# Substitutions in a minibinder against toxin RelE

The target was toxin RelE from Pseudomonadota.

Target sequence: MRIIAIKNLRDFWAQHPDAKVPLEAWIDEVKHADWKDAHDIKAKYRSASPVGNKRVVFNIKGNDYRLIVAVAYRFGAVYIKFIGTHAHYDKVDAETIEME

Starting minibinder sequence: GKKFSPRRSLDEVREFVEGGVKLELEVEIKMLLQDVKAILEEAERSGDREEAARKLRKLAKKYAKLFKDFIKEKEREMKRLIRRLERELRQ

All structures, and all gains, losses and ties in binding, were computed rather than measured.

## 1. Glutamate 24 to histidine, glutamate 77 to lysine

The starting sequence was the first working design. Its Glu24, on helix 1, rested against target Arg74 and Phe75, while its Glu77, on helix 2, had no steady partner. With both substitutions, the binder was predicted to bind far less avidly. No reliable complex emerged. Removing negative charge near target Arg74 may have hurt, but neither substitution was tested alone.

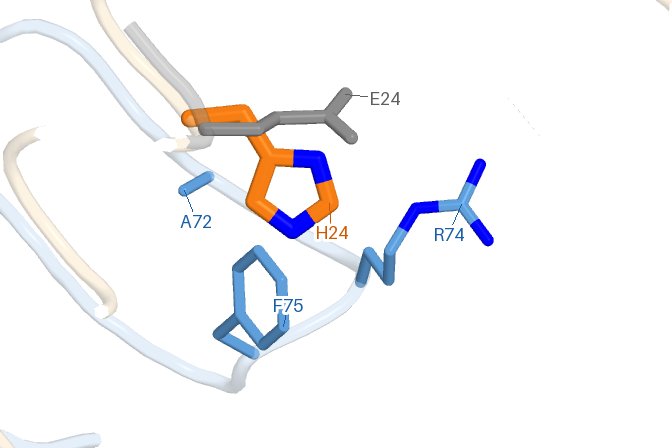
Glutamate 24 to histidine, overlaid on the earlier pose, with the old side chain gray, the new one orange, and target Ala72, Arg74 and Phe75 blue. The close-ups each come from a single predicted structure, whose polar contacts are dashed; the text counts only contacts that most of the models share.

## 2. Glutamine 34 to tryptophan

Binder Gln34, on helix 1, hydrogen-bonded to target Arg2. Carrying tryptophan, the design was expected to bind far more weakly than the working design. It could not be placed with confidence, so contacts offered no explanation.

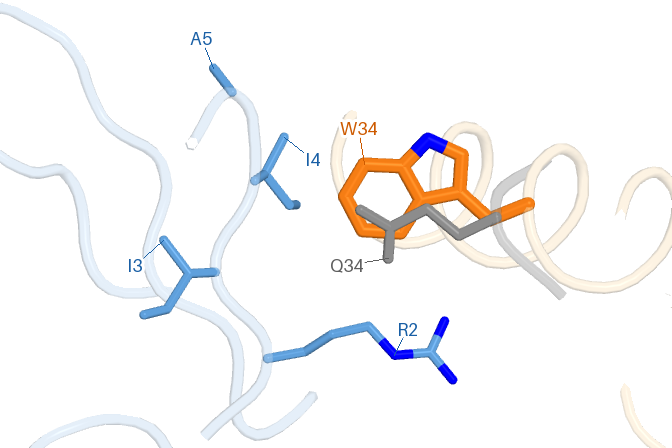
Glutamine 34 to tryptophan, near target Arg2, Ile3 and Ile4.

## 3. Glutamine 34 to glutamate

This substitution gave the same partner of target Arg2 a negative charge at similar size. The predicted comparison was a tie, and glutamine stayed. A salt bridge replaced the hydrogen bond, while binder Met31 lost contact with target Phe75. Burying charges costs hydration, which may have offset the attraction.

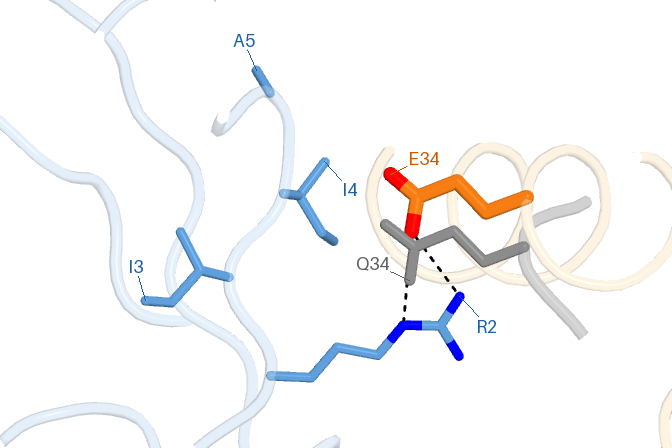
Glutamine 34 to glutamate, near target Arg2, Ile3 and Ile4.

## 4. Lysine 30 to glutamate

Binder Lys30, on helix 1, lay against target Ile4. With the charge reversed, the binder was predicted to bind much as before, and lysine was retained. Glu30 touched target Ile4 and Tyr79. Binder Gln34 gained a hydrogen bond to the backbone of target Ile3, while binder Glu26 lost its packing against Tyr79. Position 30 probably contributed through its carbon chain more than its charge.

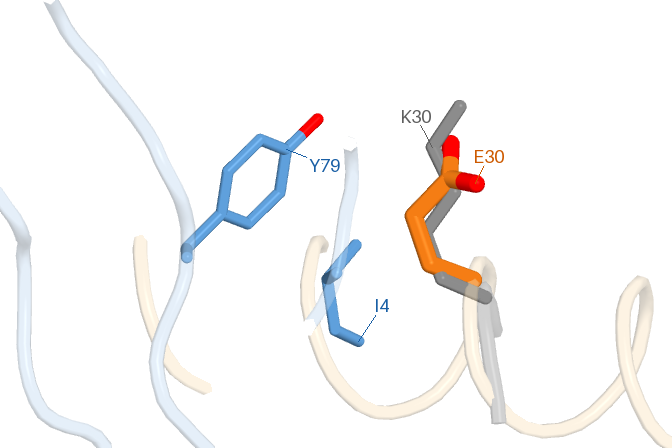
Lysine 30 to glutamate, beside target Ile4 and Tyr79.

## 5. Leucine 23 to proline, lysine 30 to arginine

On helix 1, binder Leu23 nestled against target Lys54, Ala70 and Tyr79, and binder Lys30 against target Ile4. Carrying both substitutions, the design was computed to bind far more weakly. No dependable placement was found. Proline lacks the backbone hydrogen that helices use, making it the likelier cause, though this was not isolated.

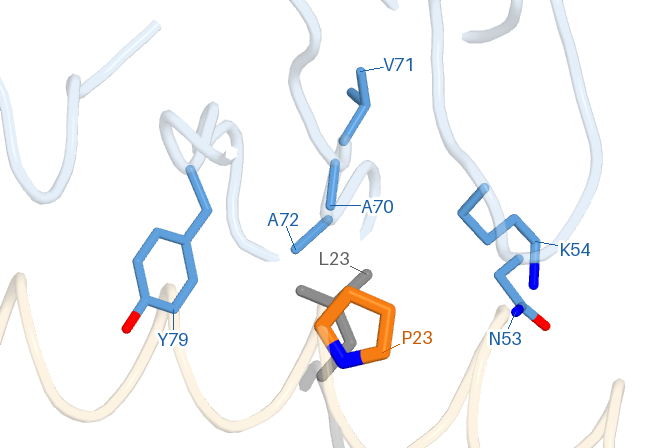
Leucine 23 to proline, overlaid on the earlier pose near target Lys54, Ala70 and Tyr79.

## 6. Glutamate 15 to lysine, valine 27 to isoleucine

On helix 1, binder Glu15 touched target Asn53 and hydrogen-bonded to its backbone, while binder Val27 met target Ala72, Phe75 and Tyr79. The predicted advantage went to the working design.

Ile27 kept valine's partners, but Lys15 found no steady one. Binder Glu24 traded its packing against target Arg74 for a salt bridge with target Lys54, which lost touch with binder Leu23 and lay near the like charge of binder Lys74. The disturbance around this target loop suggested, without proving, that the charge reversal was responsible.

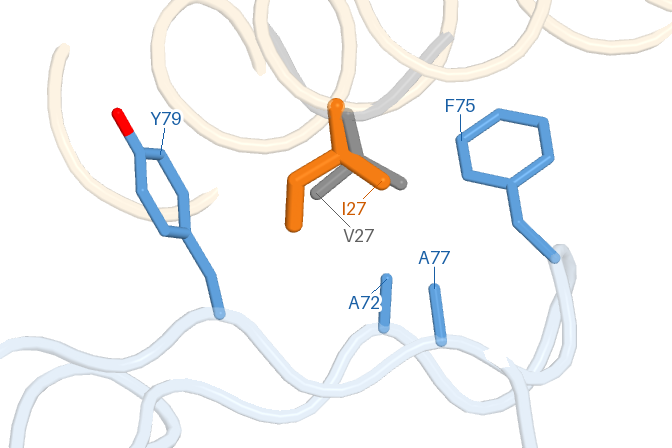
Valine 27 to isoleucine, among target Ala72, Phe75, Ala77 and Tyr79.

## 7. Methionine 31 to leucine, glutamate 73 to aspartate

Binder Met31, on helix 1, touched target Arg2 and Phe75, and its backbone hydrogen-bonded to that arginine. Binder Glu73, on helix 2, leaned on target Arg74. With both substitutions, the binder was predicted to bind more avidly, and it became the working design.

Leu31 lost the hydrogen bond but kept both neighbors and added target Ile4, which binder Val27 now also reached. Asp73 added a salt bridge with target Arg74. Snugger nonpolar packing, better charge pairing or both could have produced the gain.

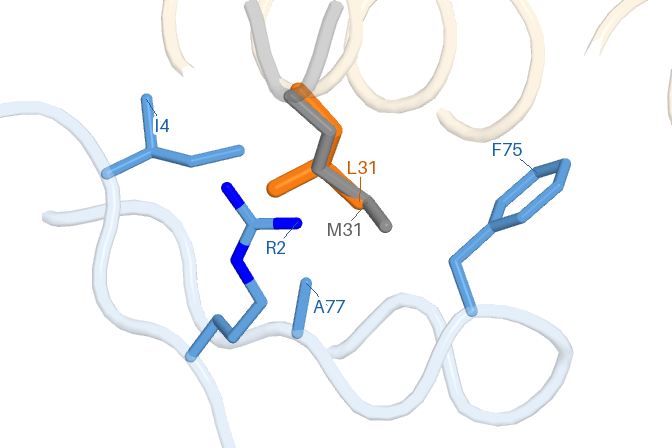
Methionine 31 to leucine, among target Arg2, Ile4, Phe75 and Ala77.

## 8. Glutamate 28 to aspartate

Binder Glu28, on helix 1, lay against target Phe75. Carrying aspartate, the design was expected to bind far more weakly than the new working design. Its position on the target was uncertain. Removing one methylene probably left less nonpolar surface for the aromatic ring, which suits a carboxylate poorly.

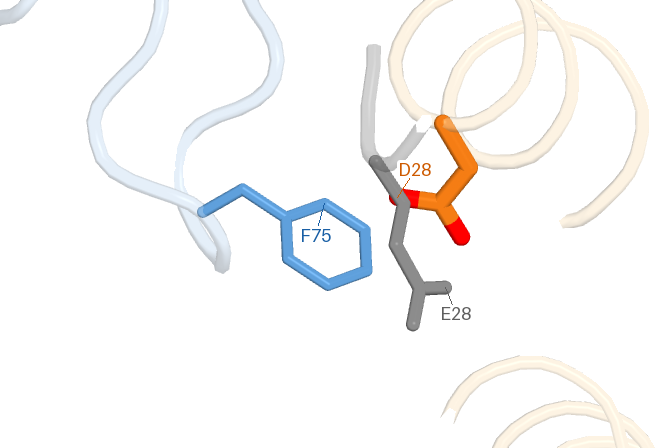
Glutamate 28 to aspartate, beside target Phe75.

## 9. Leucine 31 to histidine, aspartate 35 to glutamate

Binder Leu31 touched target Arg2, Ile4 and Phe75, and binder Asp35, a turn further along helix 1, formed a salt bridge with that arginine. The prediction favored the working design by a wide margin. The variant gave no trustworthy complex. Polar histidine may have suited the nonpolar patch badly, although the longer acid could also have contributed.

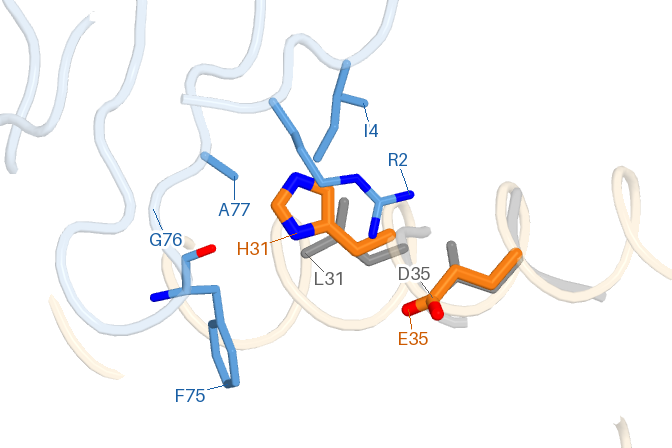
Leucine 31 to histidine and aspartate 35 to glutamate, overlaid on the earlier pose near target Arg2, Ile4 and Phe75.

## 10. Glutamine 34 to tryptophan

Binder Gln34 still hydrogen-bonded to target Arg2, but the binder now contained Leu31 and Asp73. With tryptophan, it was predicted to bind about as before, and glutamine stayed. Trp34 lay against the arginine, perhaps compensating for the lost hydrogen bond. The contrast with design 2 showed that a substitution's computed effect could depend on the surrounding sequence.

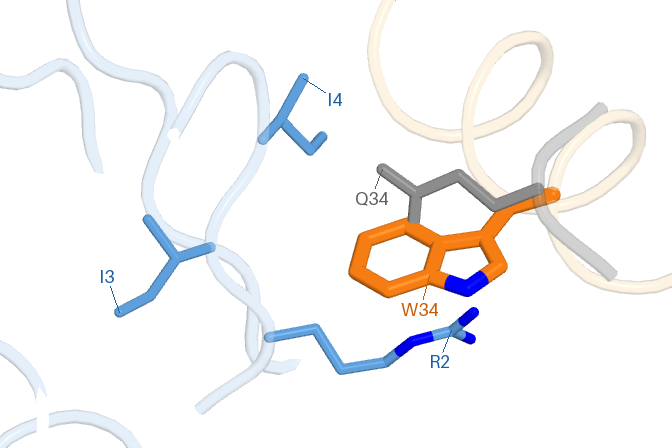
Glutamine 34 to tryptophan, beside target Arg2, Ile3 and Ile4.

## 11. Arginine 14 to tyrosine, glutamate 75 to lysine

Binder Arg14, on helix 1, only grazed target Asn53, and binder Glu75, on helix 2, had no lasting contact. Carrying both substitutions, the design was modelled as binding much like the working design and was not kept. Neither new residue engaged the target steadily, which probably explained the tie. Elsewhere, the backbone of binder Asp69 gained a hydrogen bond to target Arg74, and binder Glu15 lost a salt bridge with target Lys54.

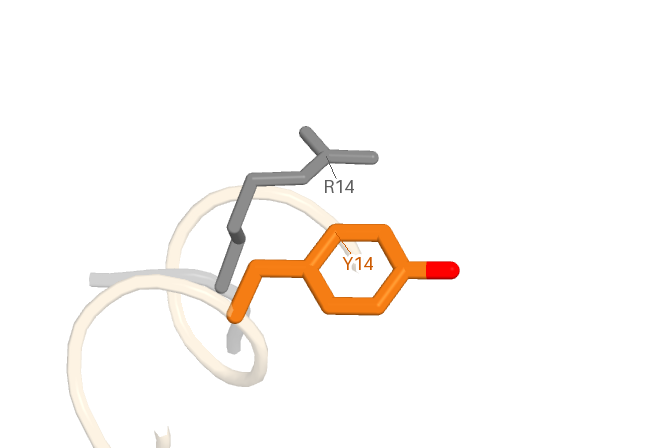
Arginine 14 to tyrosine, with no target residue near enough to draw.

## 12. Glutamate 26 to tyrosine, aspartate 35 to tryptophan

On helix 1, binder Glu26 touched and hydrogen-bonded to target Tyr79, while binder Asp35 paired with target Arg2. The working design held a large predicted advantage. No convincing arrangement emerged for the variant. Lost polar bonds or crowding by either new ring could have been the cause.

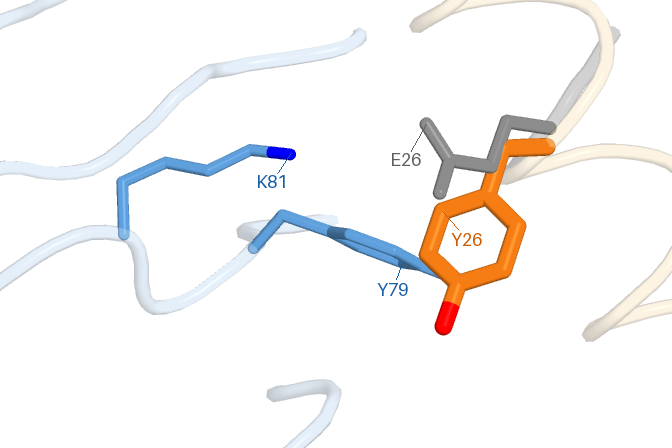
Glutamate 26 to tyrosine, near target Tyr79 and Lys81.

## 13. Glutamate 24 to methionine

Binder Glu24 touched target Arg74 and Phe75 and by now formed a salt bridge with the arginine. With methionine, the binder was predicted to bind far less avidly. The complex was left unresolved. Methionine offers comparable length without charge, so the carboxylate probably mattered.

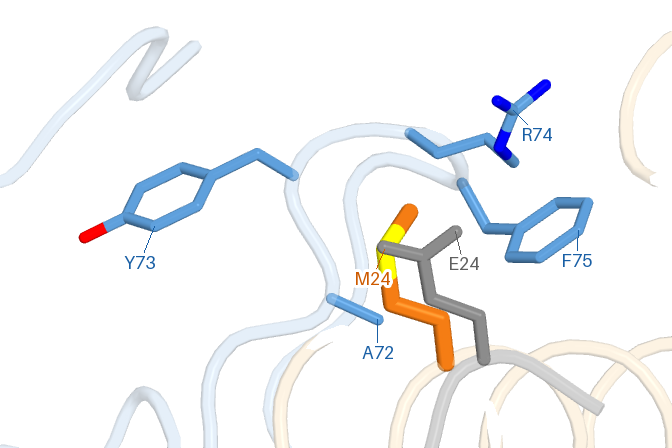
Glutamate 24 to methionine, overlaid on the earlier pose near target Arg74 and Phe75.

## 14. Leucine 23 to tyrosine, leucine 31 to tryptophan

Binder Leu23 met target Lys54 and Ala70, and binder Leu31 met target Arg2, Ile4 and Phe75. Carrying both aromatics, the design was expected to bind far more weakly. It had no reliable placement. One or both rings may have been too bulky to let the helix lie against the target's strands.

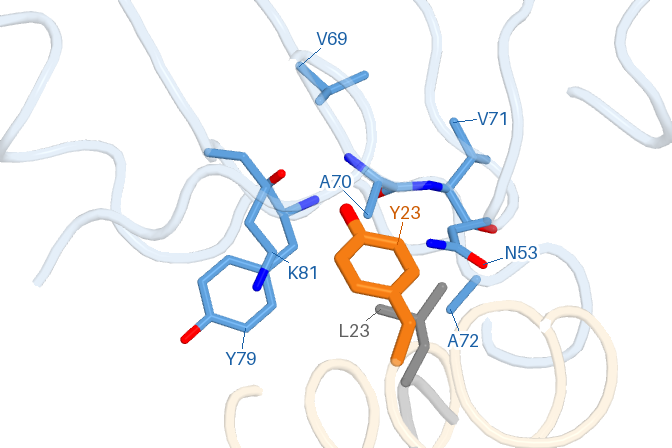
Leucine 23 to tyrosine, overlaid on the earlier pose near target Asn53, Ala70 and Tyr79.

## 15. Glutamate 28 to leucine

Binder Glu28 still rested against target Phe75. The predicted advantage went to the leucine variant, which became the working design. Leu28 kept that contact, and binder Phe70 joined it on the ring. The backbone of binder Gly19 gained a hydrogen bond to target Lys54, which lost its salt bridge with binder Glu15. Together with design 8, this suggested that position 28 needed nonpolar surface: aspartate offered least and leucine most.

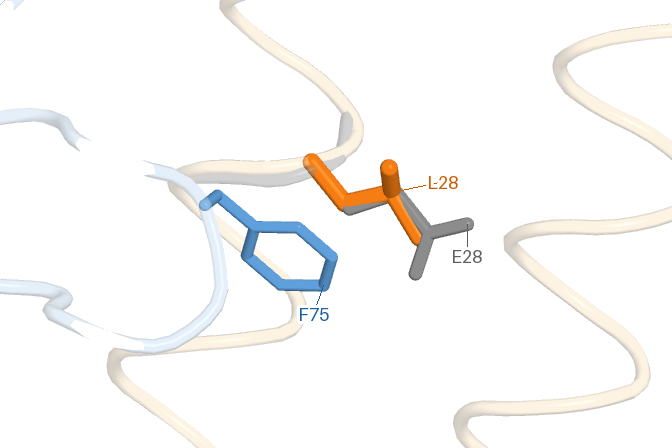
Glutamate 28 to leucine, beside target Phe75.

## 16. Glutamate 24 to aspartate, glutamine 34 to glutamate

Binder Glu24 touched target Phe75 and Arg74, forming a salt bridge with the latter. Binder Gln34 hydrogen-bonded to target Arg2 and the backbone of target Ile3. With both substitutions, the binder was predicted to bind less avidly.

Asp24 kept only target Phe75, while Glu34 paired with target Arg2 but lost Ile3. Binder Gly19 and Leu31 lost target Lys54 and Ala77, respectively, and binder Lys30 gained target Tyr79. Since Glu34 had been neutral earlier, aspartate's shorter reach was the likelier cause, though the surrounding sequence differed.

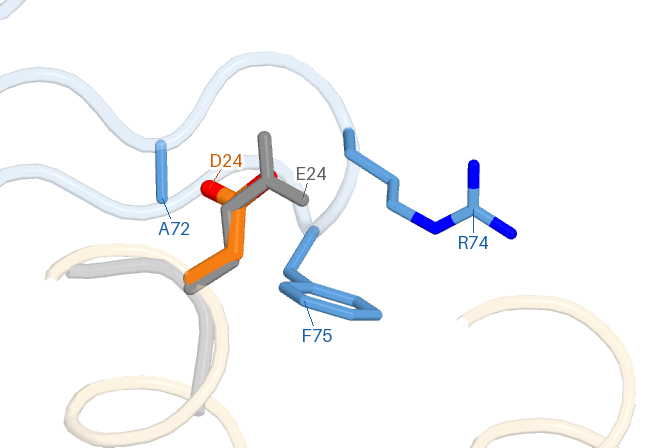
Glutamate 24 to aspartate, near target Ala72, Arg74 and Phe75.

## The resulting binder and its target

Design 15 was best overall and was predicted to bind far better than the start, in a confidently modelled complex. It carried methionine 31 to leucine, glutamate 73 to aspartate and glutamate 28 to leucine.

Final sequence: GKKFSPRRSLDEVREFVEGGVKLELEVLIKLLLQDVKAILEEAERSGDREEAARKLRKLAKKYAKLFKDFIKDKEREMKRLIRRLERELRQ

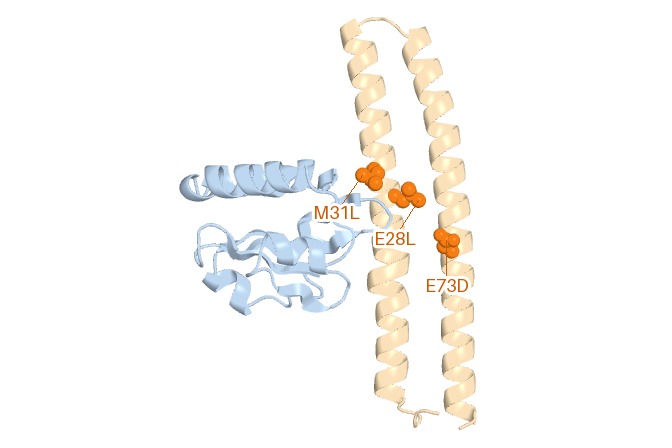
The final complex, with the target pale blue, the binder pale orange and the substituted side chains as orange spheres.

The predictions favored moderately sized aliphatic side chains along helix 1. Binder Leu23, Val27, Leu28 and Leu31, helped by Phe70 of helix 2, covered target Ile4, Ala70, Ala72, Phe75, Ala77 and Tyr79.

Around that patch, they favored acids facing the target's basic residues: binder Glu24, Asp73 and Glu77 at target Arg74, binder Asp35 at target Arg2, and binder Glu26 at target Lys81. Binder Glu15 held the backbone of target Asn53. Among these acids, the evidence was clearest for glutamate at position 24, as the others changed only in pairs. Position 30 accepted either charge, while position 34 was tolerant depending on context.

The predictions disfavored removing the charge at binder position 24 and placing aspartate at 28. Less certainly, because the substitutions came paired, they argued against lysine at 15, proline at 23, aspartate at 24, histidine at 31, and large aromatics at 23, 26, 31 or 35.